# Reading a minibinder interface on RstB2, swap by swap

The target was the RstB2 protein, and the site was a patch of its β-strands and neighbouring loops. The binder was a helical miniprotein of 84 residues.

Target sequence: MPLTVVVIGCEHSQGLSKKDDKPYNFAQVNYLAPNKGWSSDKGACQAVGLDKKQIAMSPNPSLVSVFKGLEDEFPLLCELSLDADPENPARNIVVDIKPVEA

Starting binder: SIEEIIQATFERLLDEFPDEDPSDLFKLVDDVFTQSLGPLTPEEYAEQLMNSPYVQSGKGPSLKDEENKKILVEIVAEVLKELQ

A model of the two together, with the target as the first chain:
Amino acid sequence: MPLTVVVIGCEHSQGLSKKDDKPYNFAQVNYLAPNKGWSSDKGACQAVGLDKKQIAMSPNPSLVSVFKGLEDEFPLLCELSLDADPENPARNIVVDIKPVEA
Amino acid sequence: SIEEIIQATFERLLDEFPDEDPSDLFKLVDDVFTQSLGPLTPEEYAEQLMNSPYVQSGKGPSLKDEENKKILVEIVAEVLKELQ
Repeated sequence: MPLTVVVIGCEHSQGLSKKDDKPYNFAQVNYLAPNKGWSSDKGACQAVGLDKKQIAMSPNPSLVSVFKGLEDEFPLLCELSLDADPENPARNIVVDIKPVEA
Repeated sequence: SIEEIIQATFERLLDEFPDEDPSDLFKLVDDVFTQSLGPLTPEEYAEQLMNSPYVQSGKGPSLKDEENKKILVEIVAEVLKELQ
């Protein structure tokens, strides 16, 4: 299930929580999309331009290495491949990236 | 519609978390409902809100506490009941 967006990078975070020493290991893709703004009874945000968005990514070191290989090309229109997160099957995560050929 | 669910959830989160940036709250809600493999239960949506990259990174809404989980479950349950 692909998602085609302008990618600007990824982050992979891991370590031990200061609160309870539980391990954490998560990653996300950073990408750009039009800023939708918002409205409510108490206020509104008229937005112009792009927003930095994030989507969860497999914390797979091989995938991080693929992003690193594309580093000099970001911001780059890419196709992101999504699949169910084995740690949280209710959501999609990014499992692959490839540049969109012009 | 998913747009109605997003809007109603966002409005309730604004009331419950008045110190959080509304743009951060909207982005969180919009992404969770559009990226989920739904339809999900209210508890599952609450888990998605708490496990969102925006919350995990520490750069967005601070929703990690278990007390917040109960609030999120109640909000989503009310929205889904109202808009089903």

The site included the target's W38, a strand running from charged D51, K52 and K53 into Q54, I55 and A56, and a loop around A90. The binder's first two helices met W38, its second and fourth met the strand, and its third helix and the preceding loop reached the A90 region.

All structures and binding effects here were computed with a model, and none was measured. Each candidate was compared with the parent sequence, meaning the best design up to that point. Swaps always name binder positions.

## Q35F+S57N

Checked in silico, Q35F+S57N looked like an upgrade. In helix 2, Q35 had rested against the target's I55. The phenylalanine also reached target L3 and L82, and its backbone hydrogen-bonded to that of N92. In helix 4, N57 formed a hydrogen bond to target Q54, which serine had only grazed. An aromatic ring plausibly suited those aliphatic neighbours, although this candidate could not separate the two swaps. Both were carried forward.

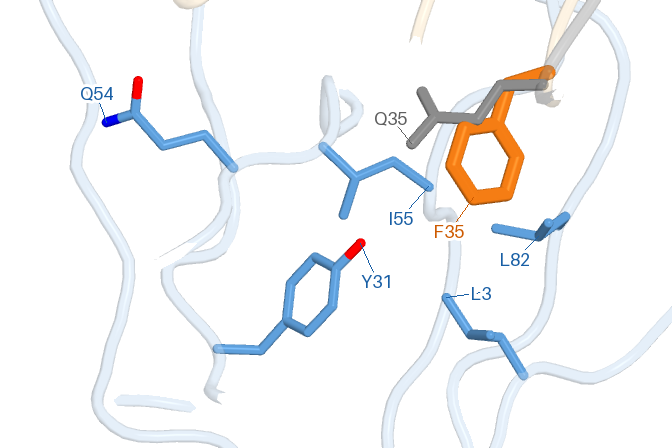
Q35F, with the old side chain in gray, the new one in orange, and target residues including L3, I55 and L82 in blue. Throughout, dashed lines are the polar contacts of just the one model drawn; a bond that most other predictions lack is treated as absent in the text.

## S23I

With S23I, predicted binding weakened. The serine in helix 2 had hydrogen-bonded to the target's W38, whereas isoleucine, which has no hydroxyl, hardly met it. The likely cost was a polar bond given up for almost no packing. S23 stayed.

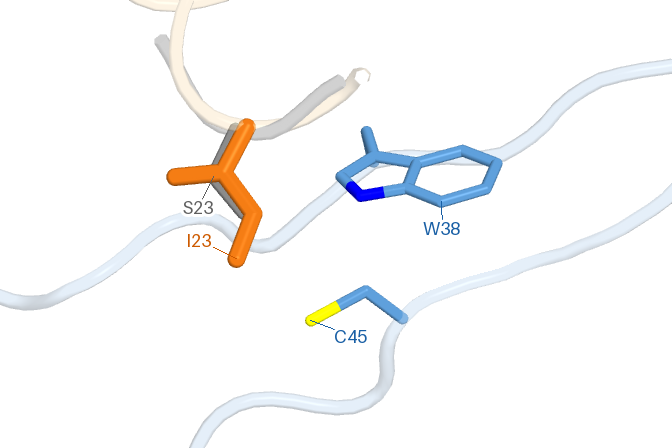
S23I beside target W38 and C45.

## L40F

L40F was expected to weaken binding. Both side chains at this loop position lay against the target's A90, but with phenylalanine present, binder L37 lost its own packing there while binder Q48 gained contact. The larger ring may have disturbed how these neighbours shared a small surface. Leucine was retained.

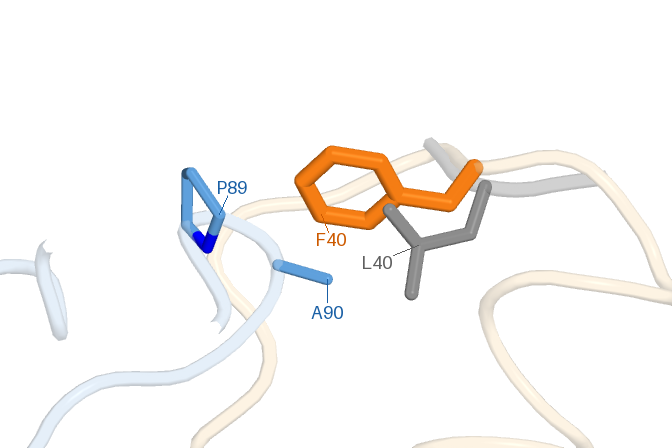
L40F near target P89 and A90.

## Q48I

The Q48I variant showed poorer computed binding. Glutamine in helix 3 had hydrogen-bonded to the target's N88, and isoleucine instead leaned on A90 and R91. Binder K27 and N57 also lost hydrogen bonds. The added packing apparently did not repay these losses, and the swap was dropped.

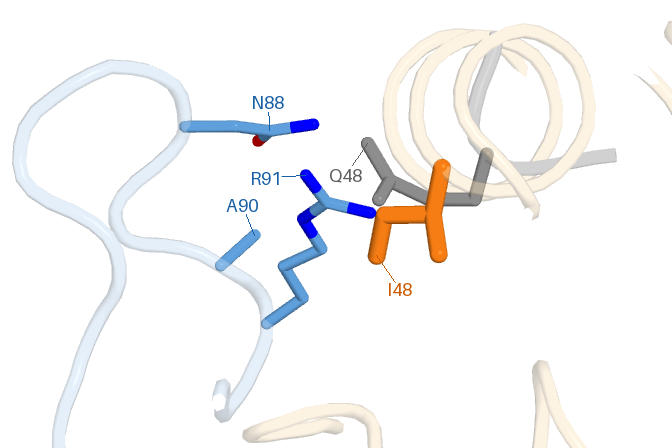
Q48I with target N88, A90 and R91.

## N51D

Carrying N51D, the binder was predicted to hold the target more weakly than the parent sequence did. The backbone of N51, in helix 3, had hydrogen-bonded to target R91, but aspartate only skimmed N88 and R91. An acid near an arginine might have formed a salt bridge, yet none appeared. N51 remained.

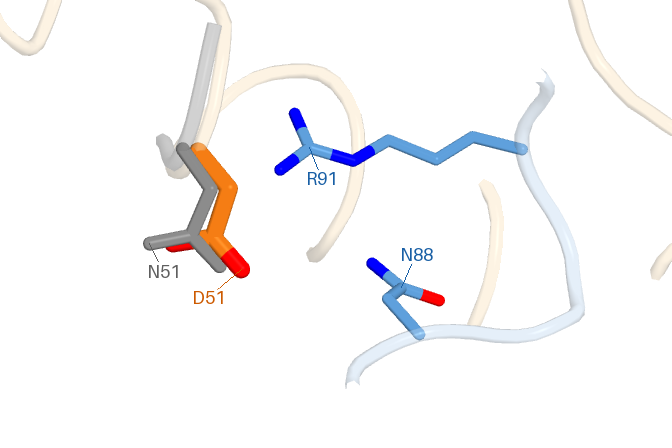
N51D next to target N88 and R91.

## D30E

The bottom line on D30E was improved predicted binding. Both acids, projecting from helix 2, formed salt bridges with the target's K36 and K53. Glutamate's extra methylene may have let it reach the lysines more comfortably, but the contacts alone did not explain the gain. E30 joined the parent sequence.

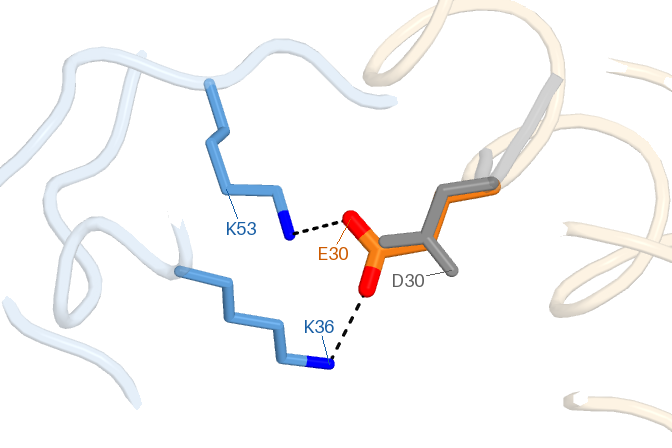
D30E with target K36 and K53.

## N51Y

In silico, N51Y looked like a wash. Tyrosine preserved the backbone hydrogen bond to target R91 and added packing against N88 and R91, while binder S23 lost its bond to target W38. These changes may have cancelled, so more contact at one position was no guarantee of progress. The swap was not adopted.

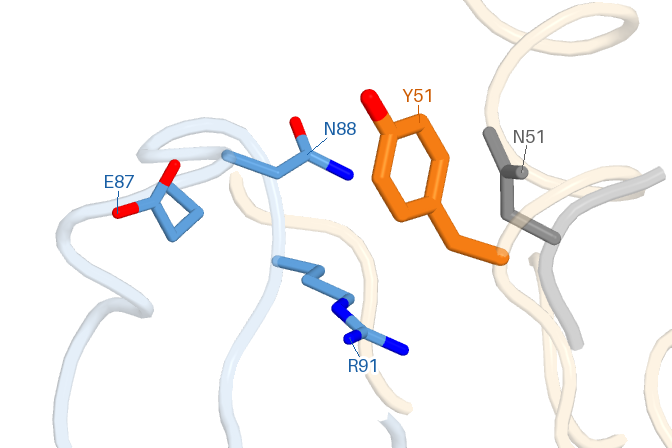
N51Y alongside target E87, N88 and R91.

## F35Q

With F35Q, modelled binding weakened sharply. Restoring glutamine kept contact with the target's I55 but gave up L3, L82 and the backbone bond to N92. Because binder N57 was left in place, this reversal isolated position 35 and showed that phenylalanine mattered in its own right, probably by covering the hydrophobic patch. F35 stayed.

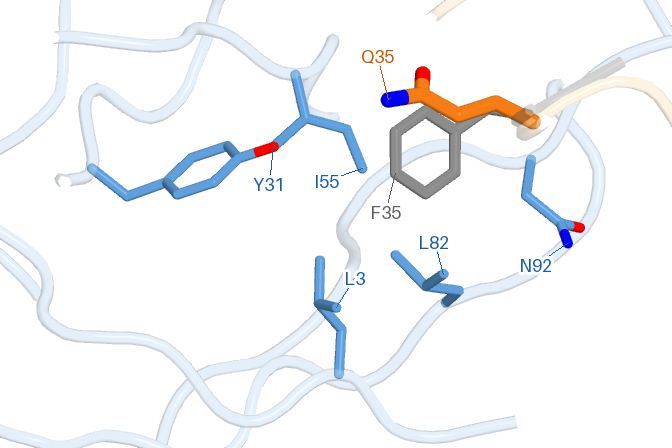
F35Q among target L3, I55, L82 and N92.

## F35I

F35I was expected to weaken binding greatly. Isoleucine touched the target's I55 and made a hydrogen bond to N92 through its backbone, but it missed L3 and L82, just as glutamine had. Hydrophobicity alone therefore seemed insufficient without the reach and breadth of the ring. The parent sequence was unchanged.

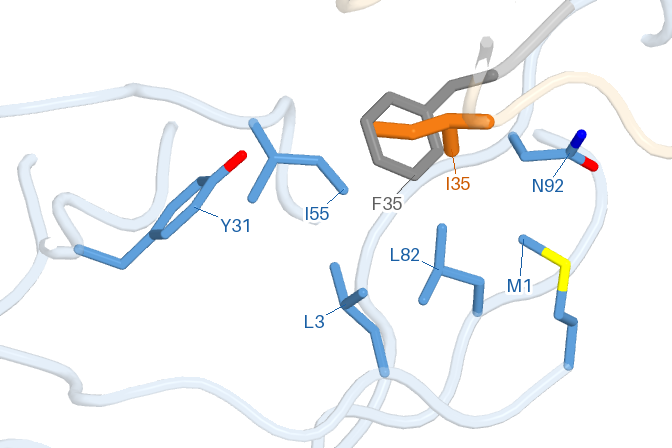
F35I with target residues including L3, I55 and L82.

## L40E

The L40E variant showed far poorer predicted binding. Leucine had nestled against the target's A90, whereas glutamate scarcely reached it, and binder Q48 lost its hydrogen bond to target N88. An alanine methyl group offers a carboxylate nothing in exchange for shedding water, which probably made this a poor place for an acid. L40 was kept.

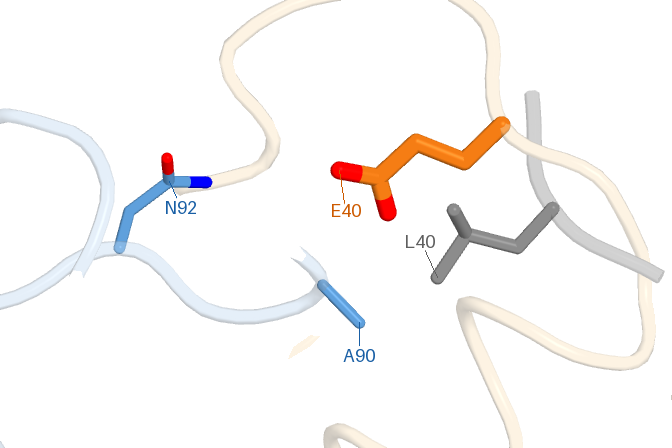
L40E near target A90 and N92.

## K27D+D31Q

Carrying K27D+D31Q, the binder formed a weaker modelled interaction than the parent sequence. In helix 2, K27 had made a salt bridge with the target's D51 and a hydrogen bond to the backbone of K52. Aspartate lost both and put negative charge beside D51, though it did pair with target K53. Binder position 31 had only marginal contact before and after. The charge reversal was the likelier cause, but it was not isolated, and neither swap was kept.

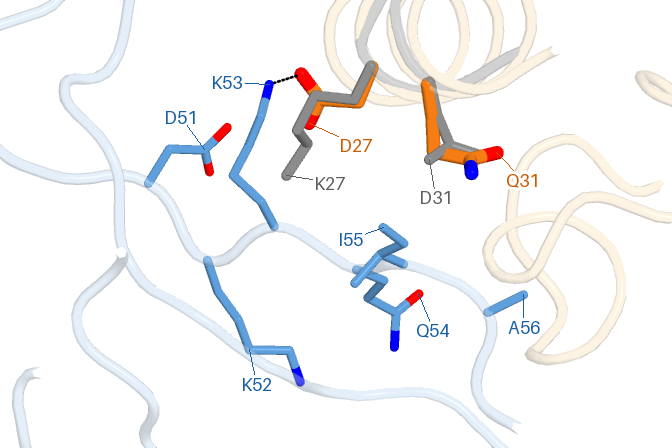
K27D+D31Q along target residues D51 through A56.

## P53V

For P53V, the computed verdict was improved binding. Proline in helix 4 had sat against the target's Q28, I55 and A56, and valine met Q28, Q54 and I55. The compact branched side chain may have fitted the strand surface better, or removing proline may have eased the helix. The small shift in contacts did not settle which. V53 was carried forward.

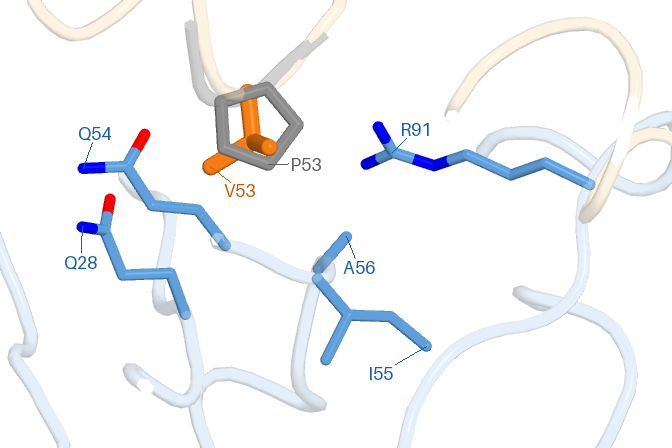
P53V facing target Q28, Q54, I55 and A56.

## Q56R

Evaluated in silico, Q56R came out about even. Like glutamine, arginine reached from helix 4 to the target's F26. It also brought positive charge near target R91, while binder N57 gained a hydrogen bond to target Q54. The repulsion and the new bond may have offset each other. Q56 remained.

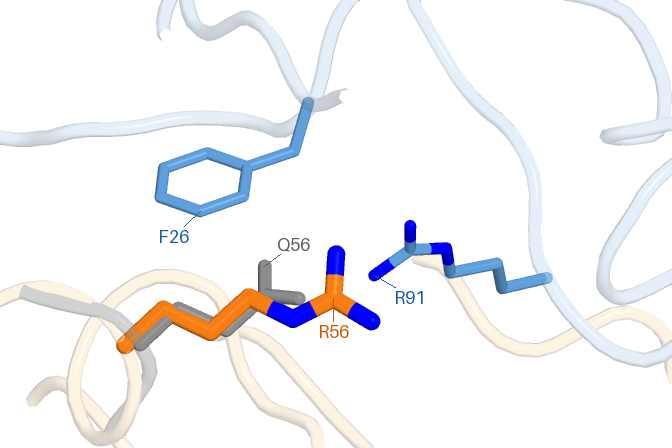
Q56R with target F26 and R91.

## F10L+D65W

With F10L+D65W, predicted binding fell steeply. Leucine in helix 1 still touched the target's W38, as phenylalanine had, and binder loop position 65 had no lasting target contact in either form. Elsewhere, binder K27 and V53 lost packing against target D51 and I55, respectively. Removing an aromatic partner for W38 could have hurt, but so could placing a bulky tryptophan in a loop. Both swaps were discarded without either being singled out.

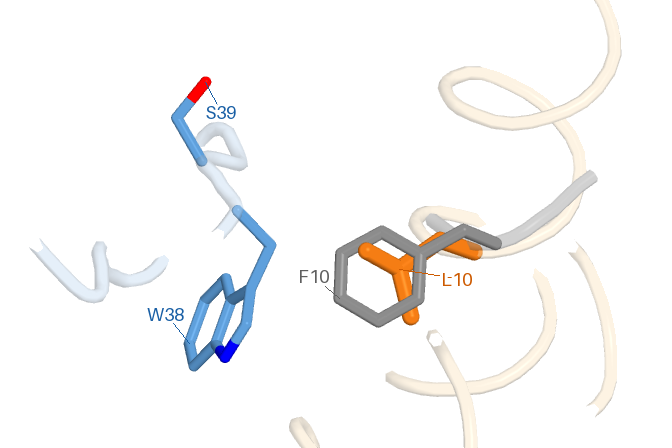
F10L beside target W38 and S39.

## L37V

L37V was expected to improve binding. In the loop after helix 2, valine kept leucine's contacts with the target's A84, A90, R91 and N92, including the bond between its backbone and that of A90. Nearby, binder F35 gained a further hydrogen bond to target N92, and binder Q48 settled against A90. The shorter side chain perhaps let this region seat more closely. V37 entered the parent sequence.

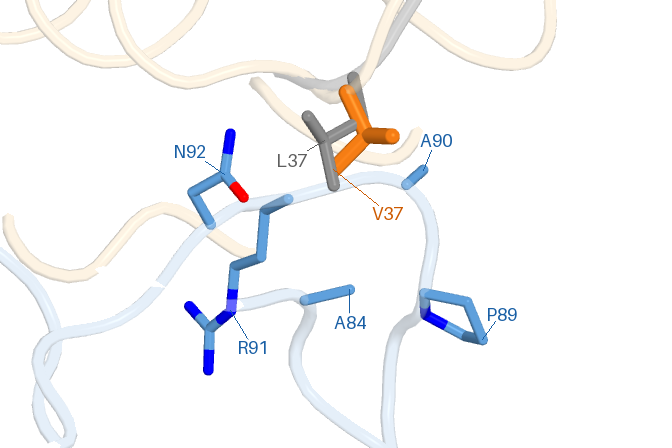
L37V among target A84, A90, R91 and N92.

## E11K+L40K

The E11K+L40K variant showed much poorer computed binding. In helix 1, E11 had only brushed the target's S39, S40 and D41, while lysine rested on S40. Binder K40 still reached target A90, but binder F35 and Q48 lost hydrogen bonds to target N92 and N88, respectively. Given L40E, charge at position 40 was a reasonable suspect, although E11K could also have contributed. Neither was retained.

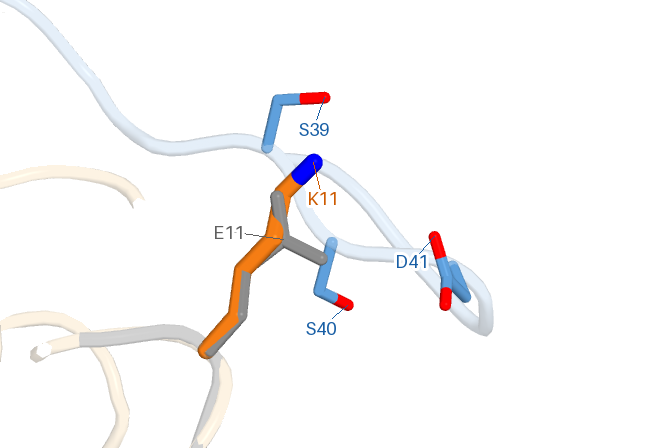
E11K near target S39, S40 and D41.

## E11A

Carrying E11A, the binder roughly matched the parent sequence in predicted binding. Alanine gave up glutamate's glancing contacts with target S39, S40 and D41, suggesting that they had contributed little. That fitted the suspicion about L40K without proving it, since removing a charge differs from reversing it. E11 stayed.

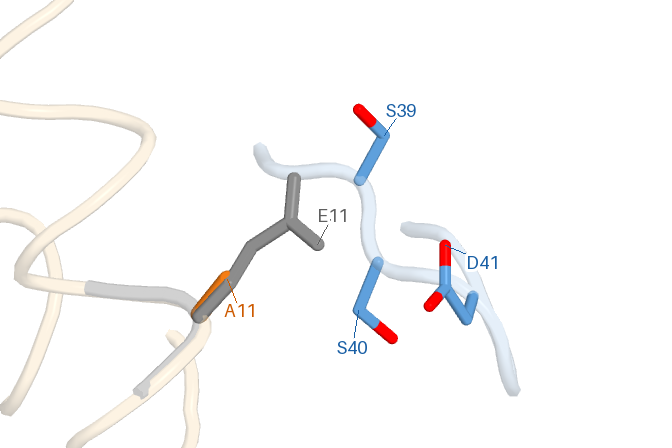
E11A with target S39, S40 and D41.

## V53L

The upshot of V53L was far poorer predicted binding. Leucine touched the same target residues as valine: Q28, Q54, I55 and A56. However, neighbouring binder Y54 lost its packing and hydrogen bond with target Q54, and binder K27 lost its bond to the target's K52 backbone. The longer side chain may have wedged helix 4 away from the strand. Valine was kept.

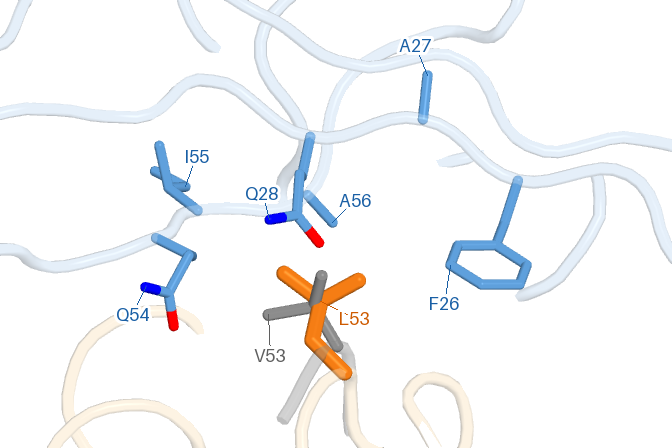
V53L facing target residues including Q28, Q54, I55 and A56.

## F35Q+V37L

Checked in silico, F35Q+V37L looked like a downgrade. Glutamine again lost the target's L3 and L82, though it kept I55 and the bond to the N92 backbone. Leucine made the same contacts as valine, but binder Q48 no longer lay against target A90. The direction agreed with the earlier single swaps, although the contacts did not clearly explain why the drop was milder than for F35Q alone. Neither reversal was adopted.

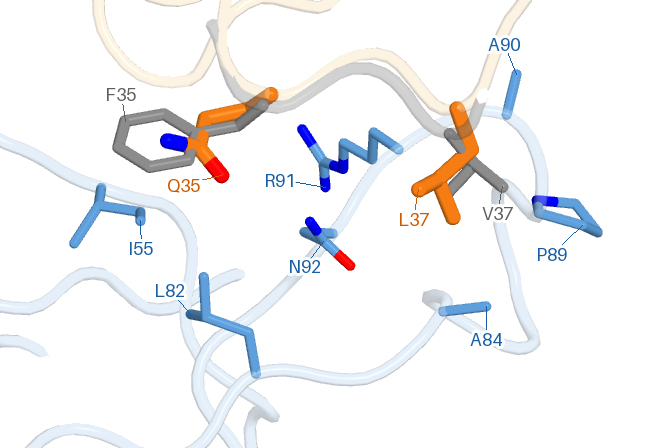
F35Q+V37L with target residues including I55, L82, A90 and N92.

## The resulting binder

The best design overall was the candidate that introduced L37V, which carried D30E+Q35F+L37V+P53V+S57N relative to the start. It was predicted to bind far better than the starting binder, and its interface was modelled with confidence.

Final binder: SIEEIIQATFERLLDEFPDEDPSDLFKLVEDVFTFSVGPLTPEEYAEQLMNSVYVQNGKGPSLKDEENKKILVEIVAEVLKELQ

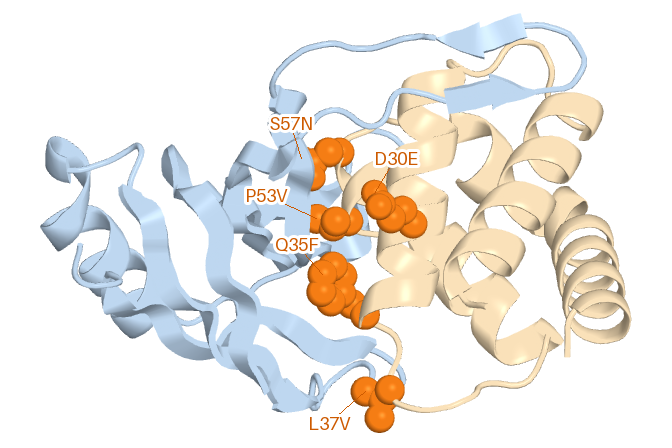
The whole final complex, with the target in pale blue, the binder in pale orange, and side chains that differ from the start as orange spheres.

## What RstB2 wanted from a binder

The predictions favored hydrophobic side chains sized to each part of the site. Binder position 35 did best with phenylalanine, which spanned target L3, I55 and L82 where glutamine and isoleucine fell short. Compact valine was preferred to leucine at both 37 and 53. Position 40, against target A90, favored leucine over an aromatic ring or an acid, and lysine there was also suspect.

Around these contacts, the predictions favored matched polar groups on the binder: glutamate at 30 for target K36 and K53, glutamine at 48 for target N88, and serine at 23 near target W38. Lysine at 27 for target D51 and phenylalanine at 10 for W38 looked worth keeping, though that evidence came from paired swaps, and the contribution of binder N57 was never isolated. E11A, N51Y and Q56R were tolerated without benefit.

The changes to avoid, according to the predictions, were extra bulk at 37, 40 or 53, loss of the ring at 35, isoleucine in place of the polar residues at 23 and 48, and an acid at 40, 51 or probably 27.